# A minibinder for a PepSY-like domain

The binder covered a strand-rich face of a beta-lactamase-inhibitor-like PepSY-like domain-containing protein from Bacteroidota, a surface mixing aromatic, polar and charged side chains. The starting design was a 67-residue minibinder with two helices against this face. All structures and binding changes were computed, with nothing measured at the bench.

Target sequence: MKKLLIIAAVISTLSAAATNTPEAVTDRVLKAFKETFREARDITWHNYPEYFQANFKQAEVQIRAQFSDDGTLLKTIRYYGEEQLLPNVVARLKKRYAGKEIYGVTETSSNDDVNFVINLRDEDHYYIVTSDVFGNLQQTDKFKRADK

Starting design: QSEEERKKLKKEMLKEFMKMFEKIFEMMFGGGDDPSPEEEEEIFQIFEMYDEFVEQFRREKEREKQQ

A model of the two together, with the target as the first chain:
């Protein structure tokens, strides 16, 4: 019930000043959100000291979008699987990490920077690899999965 | 000594986050049942925790690289 009330309050804010969302989300932020993320669903809003954050889904992607109070999109964090990752990055990952499974991608976009954190695994290990849009891979860490 | 213990703790914490993230990704992208609204809220909370943790490691690595 509380989660449903939060969702309803966000929707109501789109049509009026934020009466059910206490002063947390401005009309400028809501307008910027709707113009940027047209097919967003399951939207919830969270107020932080330095930004307003929308949590939502768009297609097969889970998204956190952070806005300033004037409606400027500051940062977007997107969570998805291998199928949504840039093909050039996938190709380099499969070459360098042959036989390992990509099981999760976290994409962070802010200003002109785009960074990917890619989670890979095999039977024995987890791997954390970062990449830019050009596929410049850097392995951050490697962990044993089971105590052997 | 203290620094080595801190690095070991951070690595163990990151390993636990990797396991948790694996479960979340399997739930969301593995073709199973859609999460409930309550589960979705928990998923985003875990995403936020993981992102902060990974971001801290990334910033530490960049600081060391610039040194």
């Amino acid at each position: 019930m509380k989660k449903l009330l939060i969702i309803a309050a966000v929707i109501s804010t789109l049509s009026a000043a934020a009466t059910n969302t206490p002063e947390a989300v401005t009309d400028r932020v809501l307008k910027a959100f709707k113009e940027t993320f047209r097919e967003a669903r399951d939207i919830t809003w969270h107020n932080y000291p330095e930004y307003f954050q929308a949590n939502f889904k768009q297609a097969e992607v889970q998204i956190r979008a952070q806005f300033s109070d004037d409606g400027t999109l500051l940062k977007t964090i997107r969570y998805y699987g291998e199928e949504q990752l840039l093909p050039n990055v996938v190709a380099r990952l499969k070459k360098r990490y042959a036989g390992k499974e990509i099981y999760g991608v976290t994409e962070t976009s802010s200003n002109d920077d785009v960074n990917f954190v890619i989670n890979l695994r095999d039977e024995d290990h987890y791997y954390i690899v970062t990449s830019d849009v050009f596929g410049n891979l850097q392995q951050t860490d490697k962990f044993k999965r089971a105590d052997k | 000594q203290s620094e080595e213990e801190r690095k070991k703790l951070k690595k163990e914490m990151l390993k636990e986050f990797m396991k948790m993230f694996e479960k979340i990704f399997e739930m969301m992208f593995g073709g199973g049942d859609d999460p409930s609204p309550e589960e979705e809220e928990e998923i985003f909370q875990i995403f936020e925790m993981y992102d902060e943790f990974v971001e801290q490691f990334r910033r530490e690595k960049e600081r060391e690289k610039q040194q």

Each variant was built from, and compared with, the best design so far. All changes were in the binder, and the target's residues are marked as such.

## Variant 1: Phe47→Ile

There was reason to expect that Phe47→Ile would weaken binding. Phe47, on helix 2, had rested against target Tyr79. The variant could not be placed reliably on the target, so no new contacts could explain the result. It was dropped.

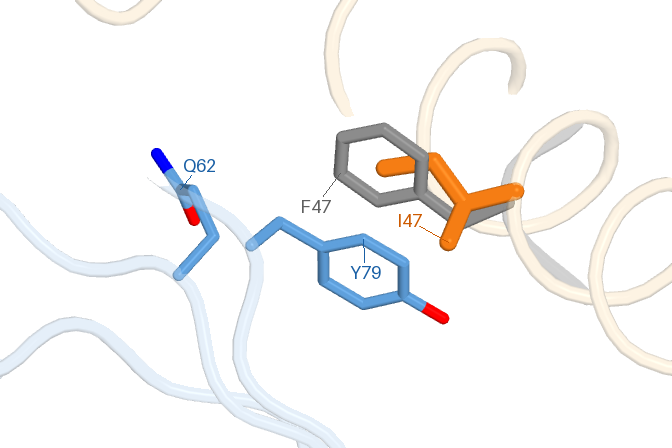
Phe47→Ile, overlaid on the earlier design's pose near target Gln62 and Tyr79, with the old side chain gray, the new one orange and target residues blue. Only one of the repeated predictions is pictured each time, with dashes for its possible hydrogen bonds; the text follows the consensus of the predictions, so the two can differ.

## Variant 2: Phe44→Trp

Phe44→Trp was annotated as affinity-enhancing in the prediction. Phe44, on helix 2, had touched target Asn55, Gln62 and Arg64. Tryptophan kept these and also reached target Phe56, Ile63 and Tyr79, suggesting that its larger ring covered the patch more fully. Nearby binder residues picked up contacts at the target's N-terminus. This became the best design so far.

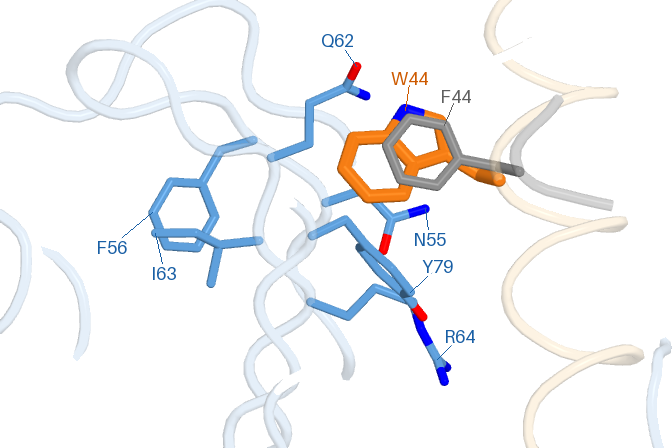
Phe44→Trp with target Asn55, Phe56, Gln62, Ile63, Arg64 and Tyr79.

## Variant 3: Lys15→Asn

The Lys15→Asn form was predicted to perform on a par with the best design so far. On helix 1, asparagine kept lysine's contacts with target Phe143 and the Lys144 backbone. It gave up a salt bridge to target Asp147 but reached target Tyr126, Arg145 and Ala146, perhaps an even trade. Lys15 stayed.

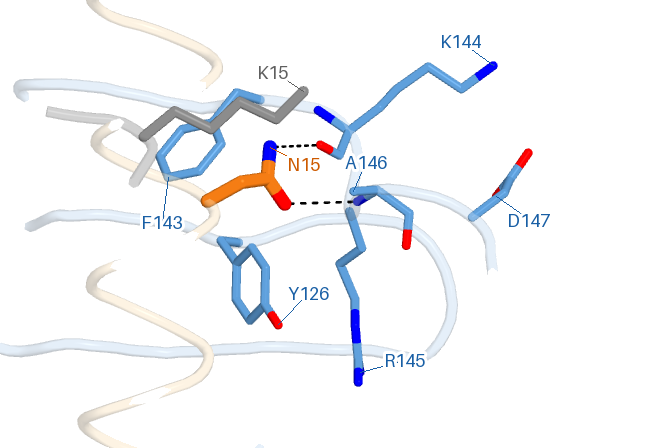
Lys15→Asn with target Tyr126 and the stretch from Phe143 to Asp147.

## Variant 4: Phe21→His

Phe21→His was a predicted loss for binding. Phe21, on helix 1, had only grazed target Tyr79, Tyr103, Thr106 and Asn119. Histidine hydrogen-bonded to target Asn119, while binder Met18 lost a backbone hydrogen bond to target Tyr103. These shifts did not clearly explain the result. Phe21 stayed.

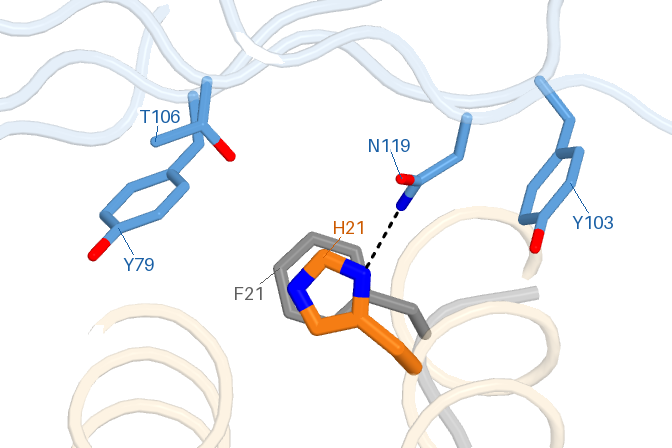
Phe21→His with target Tyr79, Tyr103, Thr106 and Asn119.

## Variant 5: Glu42→Gln

When modeled, Glu42→Gln appeared to leave binding unaffected. Glu42, on helix 2, had leaned on target Leu5 and Ala8, and glutamine kept only the leucine contact. With no salt bridge at stake, the charge probably mattered little. The change was not kept.

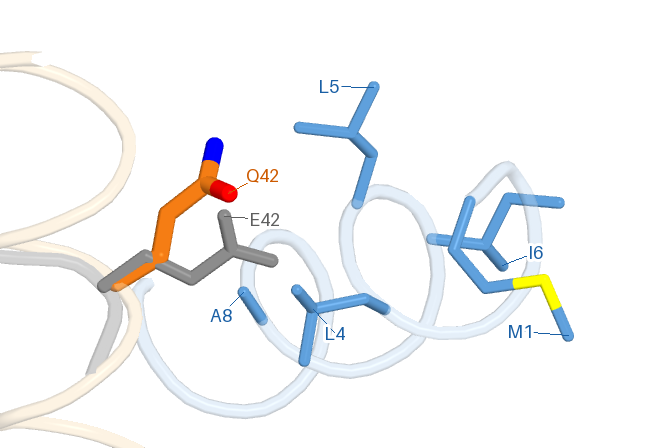
Glu42→Gln with target Met1, Leu4, Leu5, Ile6 and Ala8.

## Variant 6: Phe47→Leu

Phe47→Leu was expected to make binding neither stronger nor weaker. Leucine lay against target Tyr79 as phenylalanine had, so an aromatic ring seemed optional. Isoleucine may have fared worse because it branches closer to the backbone, which alters packing and suits a helix less well. Phe47 stayed.

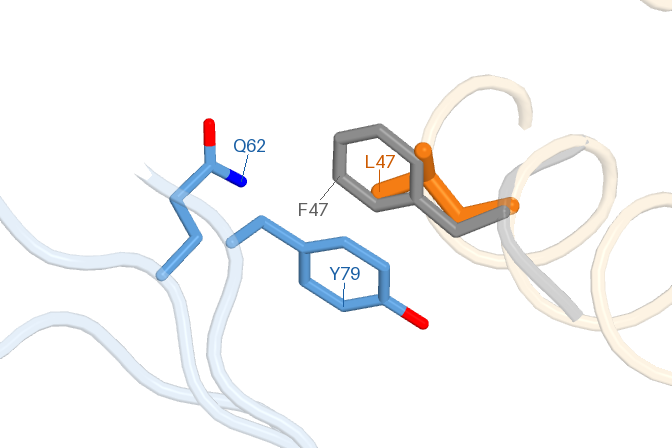
Phe47→Leu with target Gln62 and Tyr79.

## Variant 7: Glu48→Tyr

The computed annotation for Glu48→Tyr was affinity-reducing. Glu48, on helix 2, had formed a salt bridge with target Arg64 and a hydrogen bond with target Tyr48. Tyrosine still touched the arginine but made neither bond, which probably accounted for the decline. It was dropped.

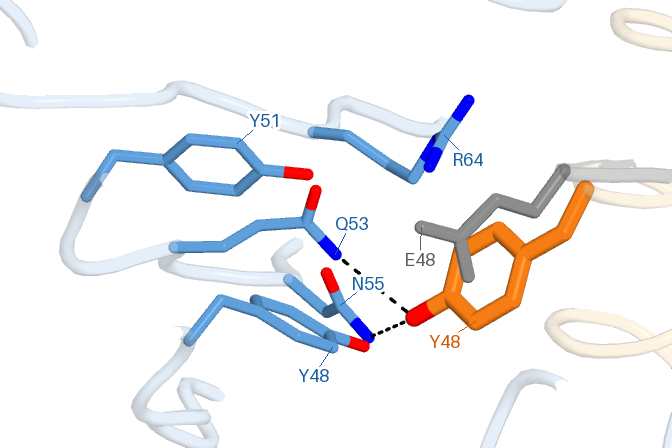
Glu48→Tyr with target Tyr48, Tyr51, Gln53, Asn55 and Arg64.

## Variant 8: Phe17→Ser/Phe21→Asn

In the model, the Phe17→Ser/Phe21→Asn form performed about as well as the best design so far. On helix 1, Ser17 lost phenylalanine's contact with target Ile11, and Asn21 merely brushed target Asn119. Either the rings contributed little or new contacts from binder Phe25, Phe29 and Lys61 compensated. Neither change was kept.

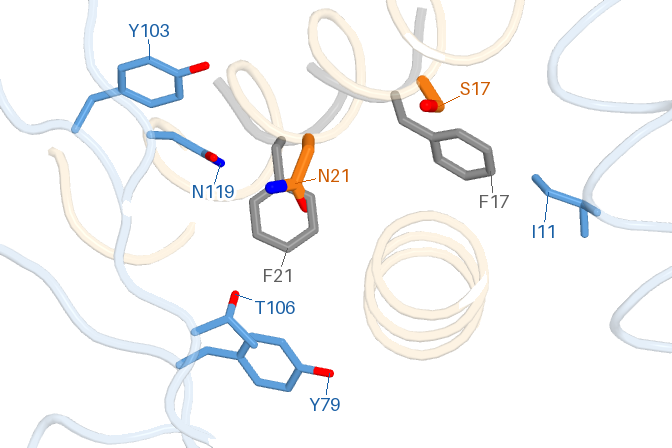
Phe17→Ser/Phe21→Asn with target Ile11, Tyr79, Tyr103, Thr106 and Asn119.

## Variant 9: Phe17→Met

Phe17→Met was predicted to be binding-neutral. Methionine, like serine, found no lasting partner, again suggesting that the contact with target Ile11 was dispensable. Phe17 stayed.

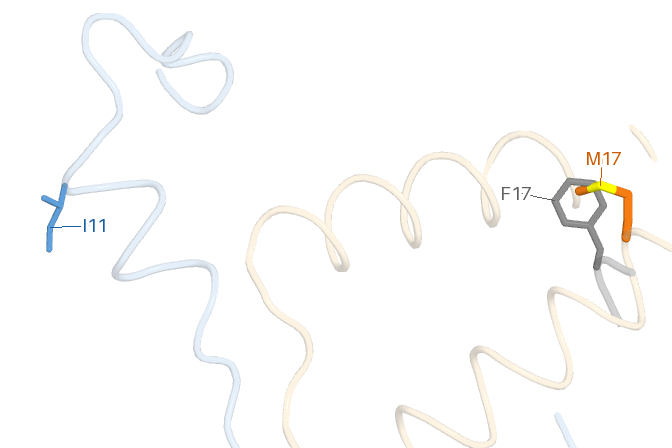
Phe17→Met with target Ile11.

## Variant 10: Glu48→Val

Modeling Glu48→Val indicated impaired binding. Valine touched target Arg64 but could supply neither the salt bridge to it nor the hydrogen bond to target Tyr48. Since both a large and a small replacement fell short, the missing carboxylate was a likelier cause than size. Glu48 stayed.

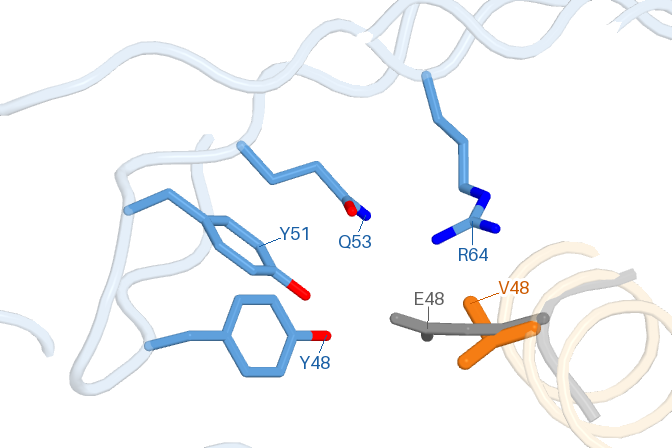
Glu48→Val with target Tyr48, Tyr51, Gln53 and Arg64.

## Variant 11: Phe21→Tyr/Glu52→Asp

There was reason to expect that Phe21→Tyr/Glu52→Asp would leave binding about the same. Tyr21 replaced glancing contacts with a hydrogen bond to target Thr106 and packing against target Asn119, while binder Met18 lost contacts. Position 52, on helix 2, had no consistent partner before or after. Neither change was kept.

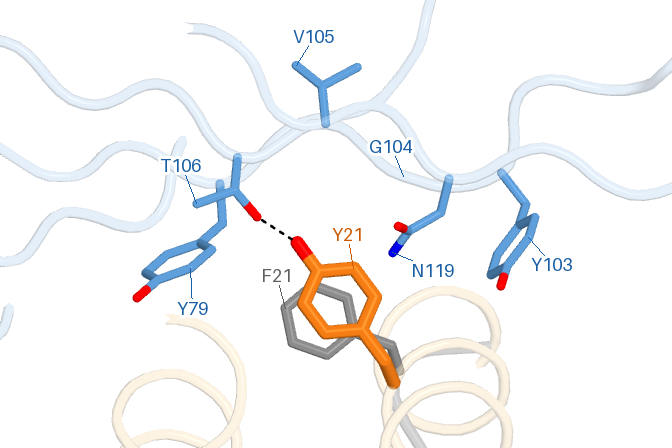
Phe21→Tyr with target Tyr79, Tyr103, Gly104, Val105, Thr106 and Asn119.

## Variant 12: Phe25→Met

The prediction marked Phe25→Met as affinity-enhancing. Phe25, on helix 1, had sat against target Tyr103 and Gly104. Methionine held both and added target Tyr79, while binder Phe47 gained contact with target Gln62. A flexible chain may have fitted between the tyrosines better than a rigid ring. This became the best design so far.

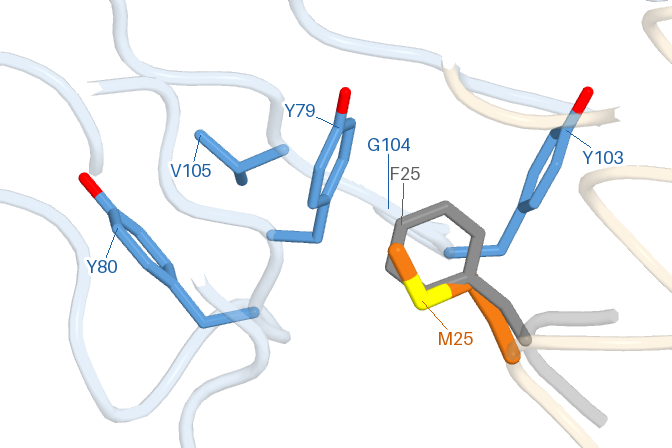
Phe25→Met with target Tyr79, Tyr80, Tyr103, Gly104 and Val105.

## Variant 13: Glu48→Lys

The Glu48→Lys form was predicted to perform worse than the best design so far. Lysine lay against target Tyr48 and Arg64 without glutamate's hydrogen bond or salt bridge. It also put a positive charge beside the arginine, though losing the carboxylate alone could explain all three results here. It was dropped.

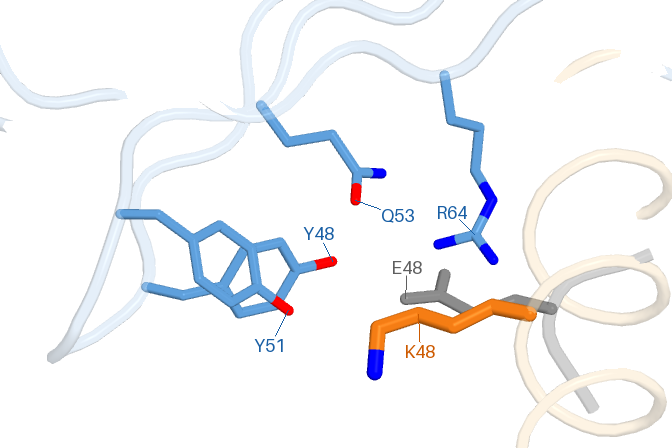
Glu48→Lys with target Tyr48, Tyr51, Gln53 and Arg64.

## Variant 14: Glu26→Asp

Glu26→Asp was computed to be binding-neutral. The shorter acid preserved the salt bridge from helix 1 to target Arg121, so this pairing apparently tolerated either length. Glu26 stayed.

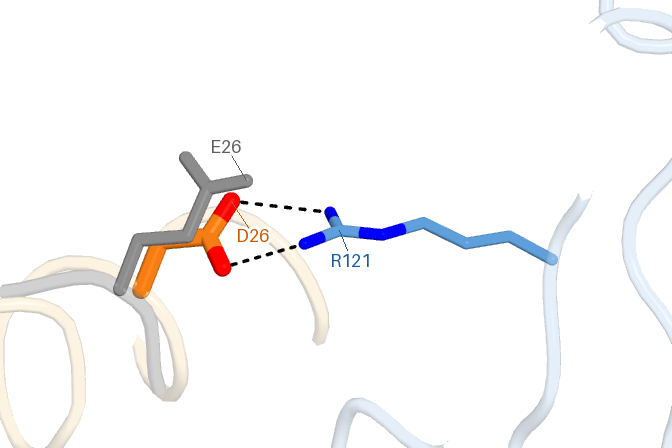
Glu26→Asp with target Arg121.

## Variant 15: Lys11→Arg/Phe47→Tyr

In the model, Lys11→Arg/Phe47→Tyr appeared to enhance binding. On helix 1, Arg11 kept lysine's contact with target Phe143 and added a salt bridge to target Asp141 and a hydrogen bond to the target's Lys142 backbone. Tyr47 retained the packing against target Gln62 and Tyr79 and added a hydrogen bond to the glutamine. Either change could have been responsible, and both went forward in the new best design so far.

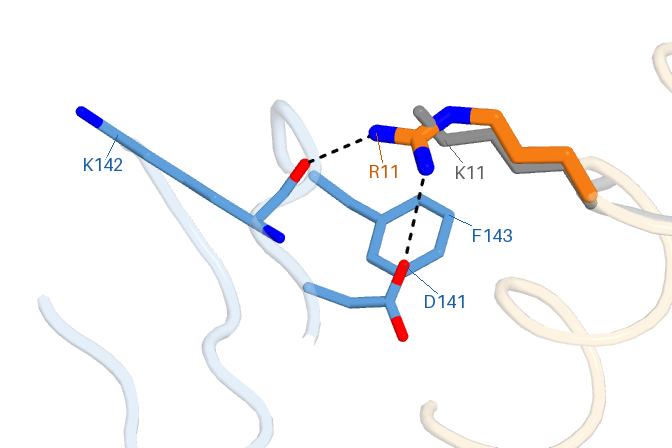
Lys11→Arg with target Asp141, Lys142 and Phe143.

## Variant 16: Glu40→Met/Glu62→Ala

Glu40→Met/Glu62→Ala was expected to strengthen binding. Glu40, on helix 2, had formed a salt bridge with target Lys57 but also lay near target Asp42, a like charge. Met40 only skimmed target Lys57 and Gln62. Position 62, later in that helix, had no stable target contact in either form. Relief of repulsion may have helped, as may new contacts from binder Ile24, Glu41 and Val54, but the two changes could not be separated. This became the best design so far.

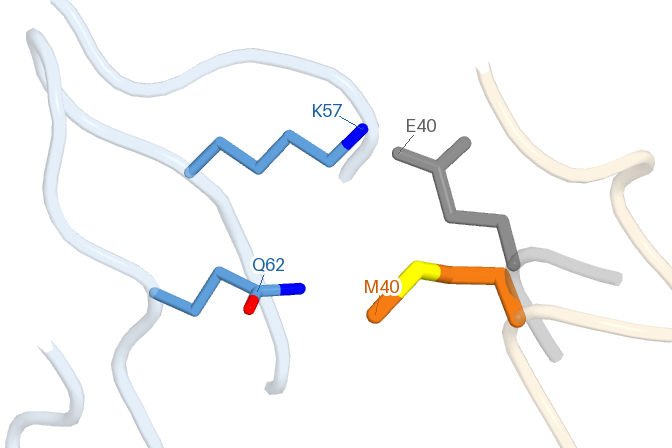
Glu40→Met with target Lys57 and Gln62.

## Variant 17: Tyr47→Trp

The computed annotation for Tyr47→Trp was affinity-reducing. Tryptophan still packed against target Gln62 and Tyr79 but lost the hydrogen bond to the glutamine. Several helix 1 contacts also shifted, so the bulkier ring may have disturbed the fit. Tyr47 stayed.

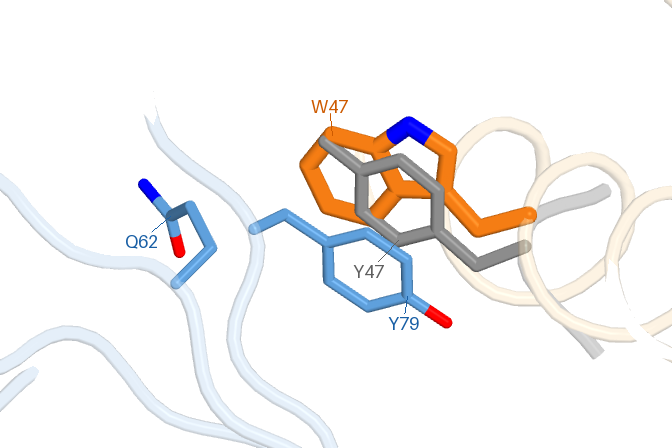
Tyr47→Trp with target Gln62 and Tyr79.

## Variant 18: Met28→Arg/Tyr47→Trp

The Met28→Arg/Tyr47→Trp form was predicted to perform far worse than the best design so far. Trp47 again lacked the hydrogen bond to target Gln62. On helix 1, Arg28 gave up methionine's packing against that glutamine and brought a positive charge close to target Lys57. Tryptophan alone had cost less, which implicated the arginine in the extra loss, plausibly through repulsion. Both changes were dropped.

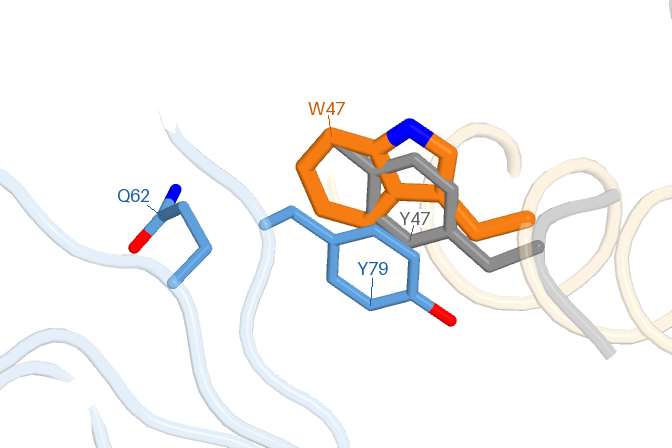
Tyr47→Trp in the double variant, with target Gln62 and Tyr79.

## The final design

Variant 16 was the overall best, carrying Lys11→Arg/Phe25→Met/Glu40→Met/Phe44→Trp/Phe47→Tyr/Glu62→Ala. It was predicted to bind far better than the starting design, with a confidently modeled interface.

Final sequence: QSEEERKKLKREMLKEFMKMFEKIMEMMFGGGDDPSPEEMEEIWQIYEMYDEFVEQFRREKAREKQQ

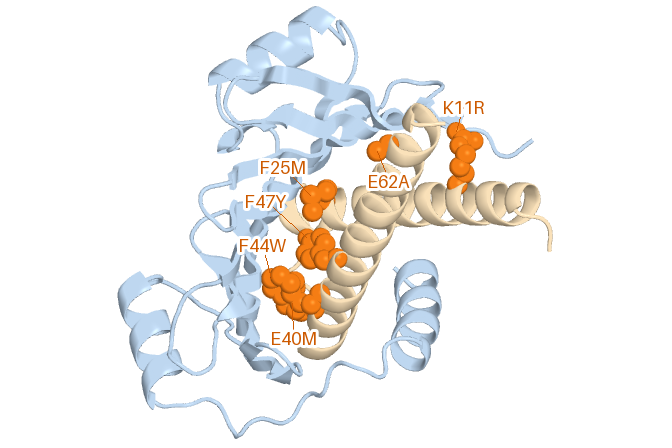
The whole final complex, with the target pale blue, the binder pale orange and side chains that differ from the start as orange spheres.

## What this target wants from a binder

On helix 2, the predictions favored tryptophan at 44, spread across target Asn55, Gln62, Arg64 and Tyr79, and glutamate at 48, bonded to target Arg64 and Tyr48. Position 47 accepted phenylalanine or leucine against target Tyr79, and tyrosine, introduced alongside Arg11, also bonded to target Gln62.

On helix 1, they favored methionine at 25 against target Tyr103 and Gly104. Arg11 suited target Asp141, and either acid at 26 paired with target Arg121. Binder Met18, Glu22 and Asp51 were never varied but stayed engaged with target Tyr126, Arg121 and Arg64, respectively. Removing the acid at 40 was favored, although only tested together with Ala62.

Positions 15, 17 and 42 tolerated the replacements tried. The predictions argued against losing the carboxylate at 48, isoleucine or tryptophan at 47, histidine at 21 and, at least alongside Trp47, arginine at 28 near target Lys57.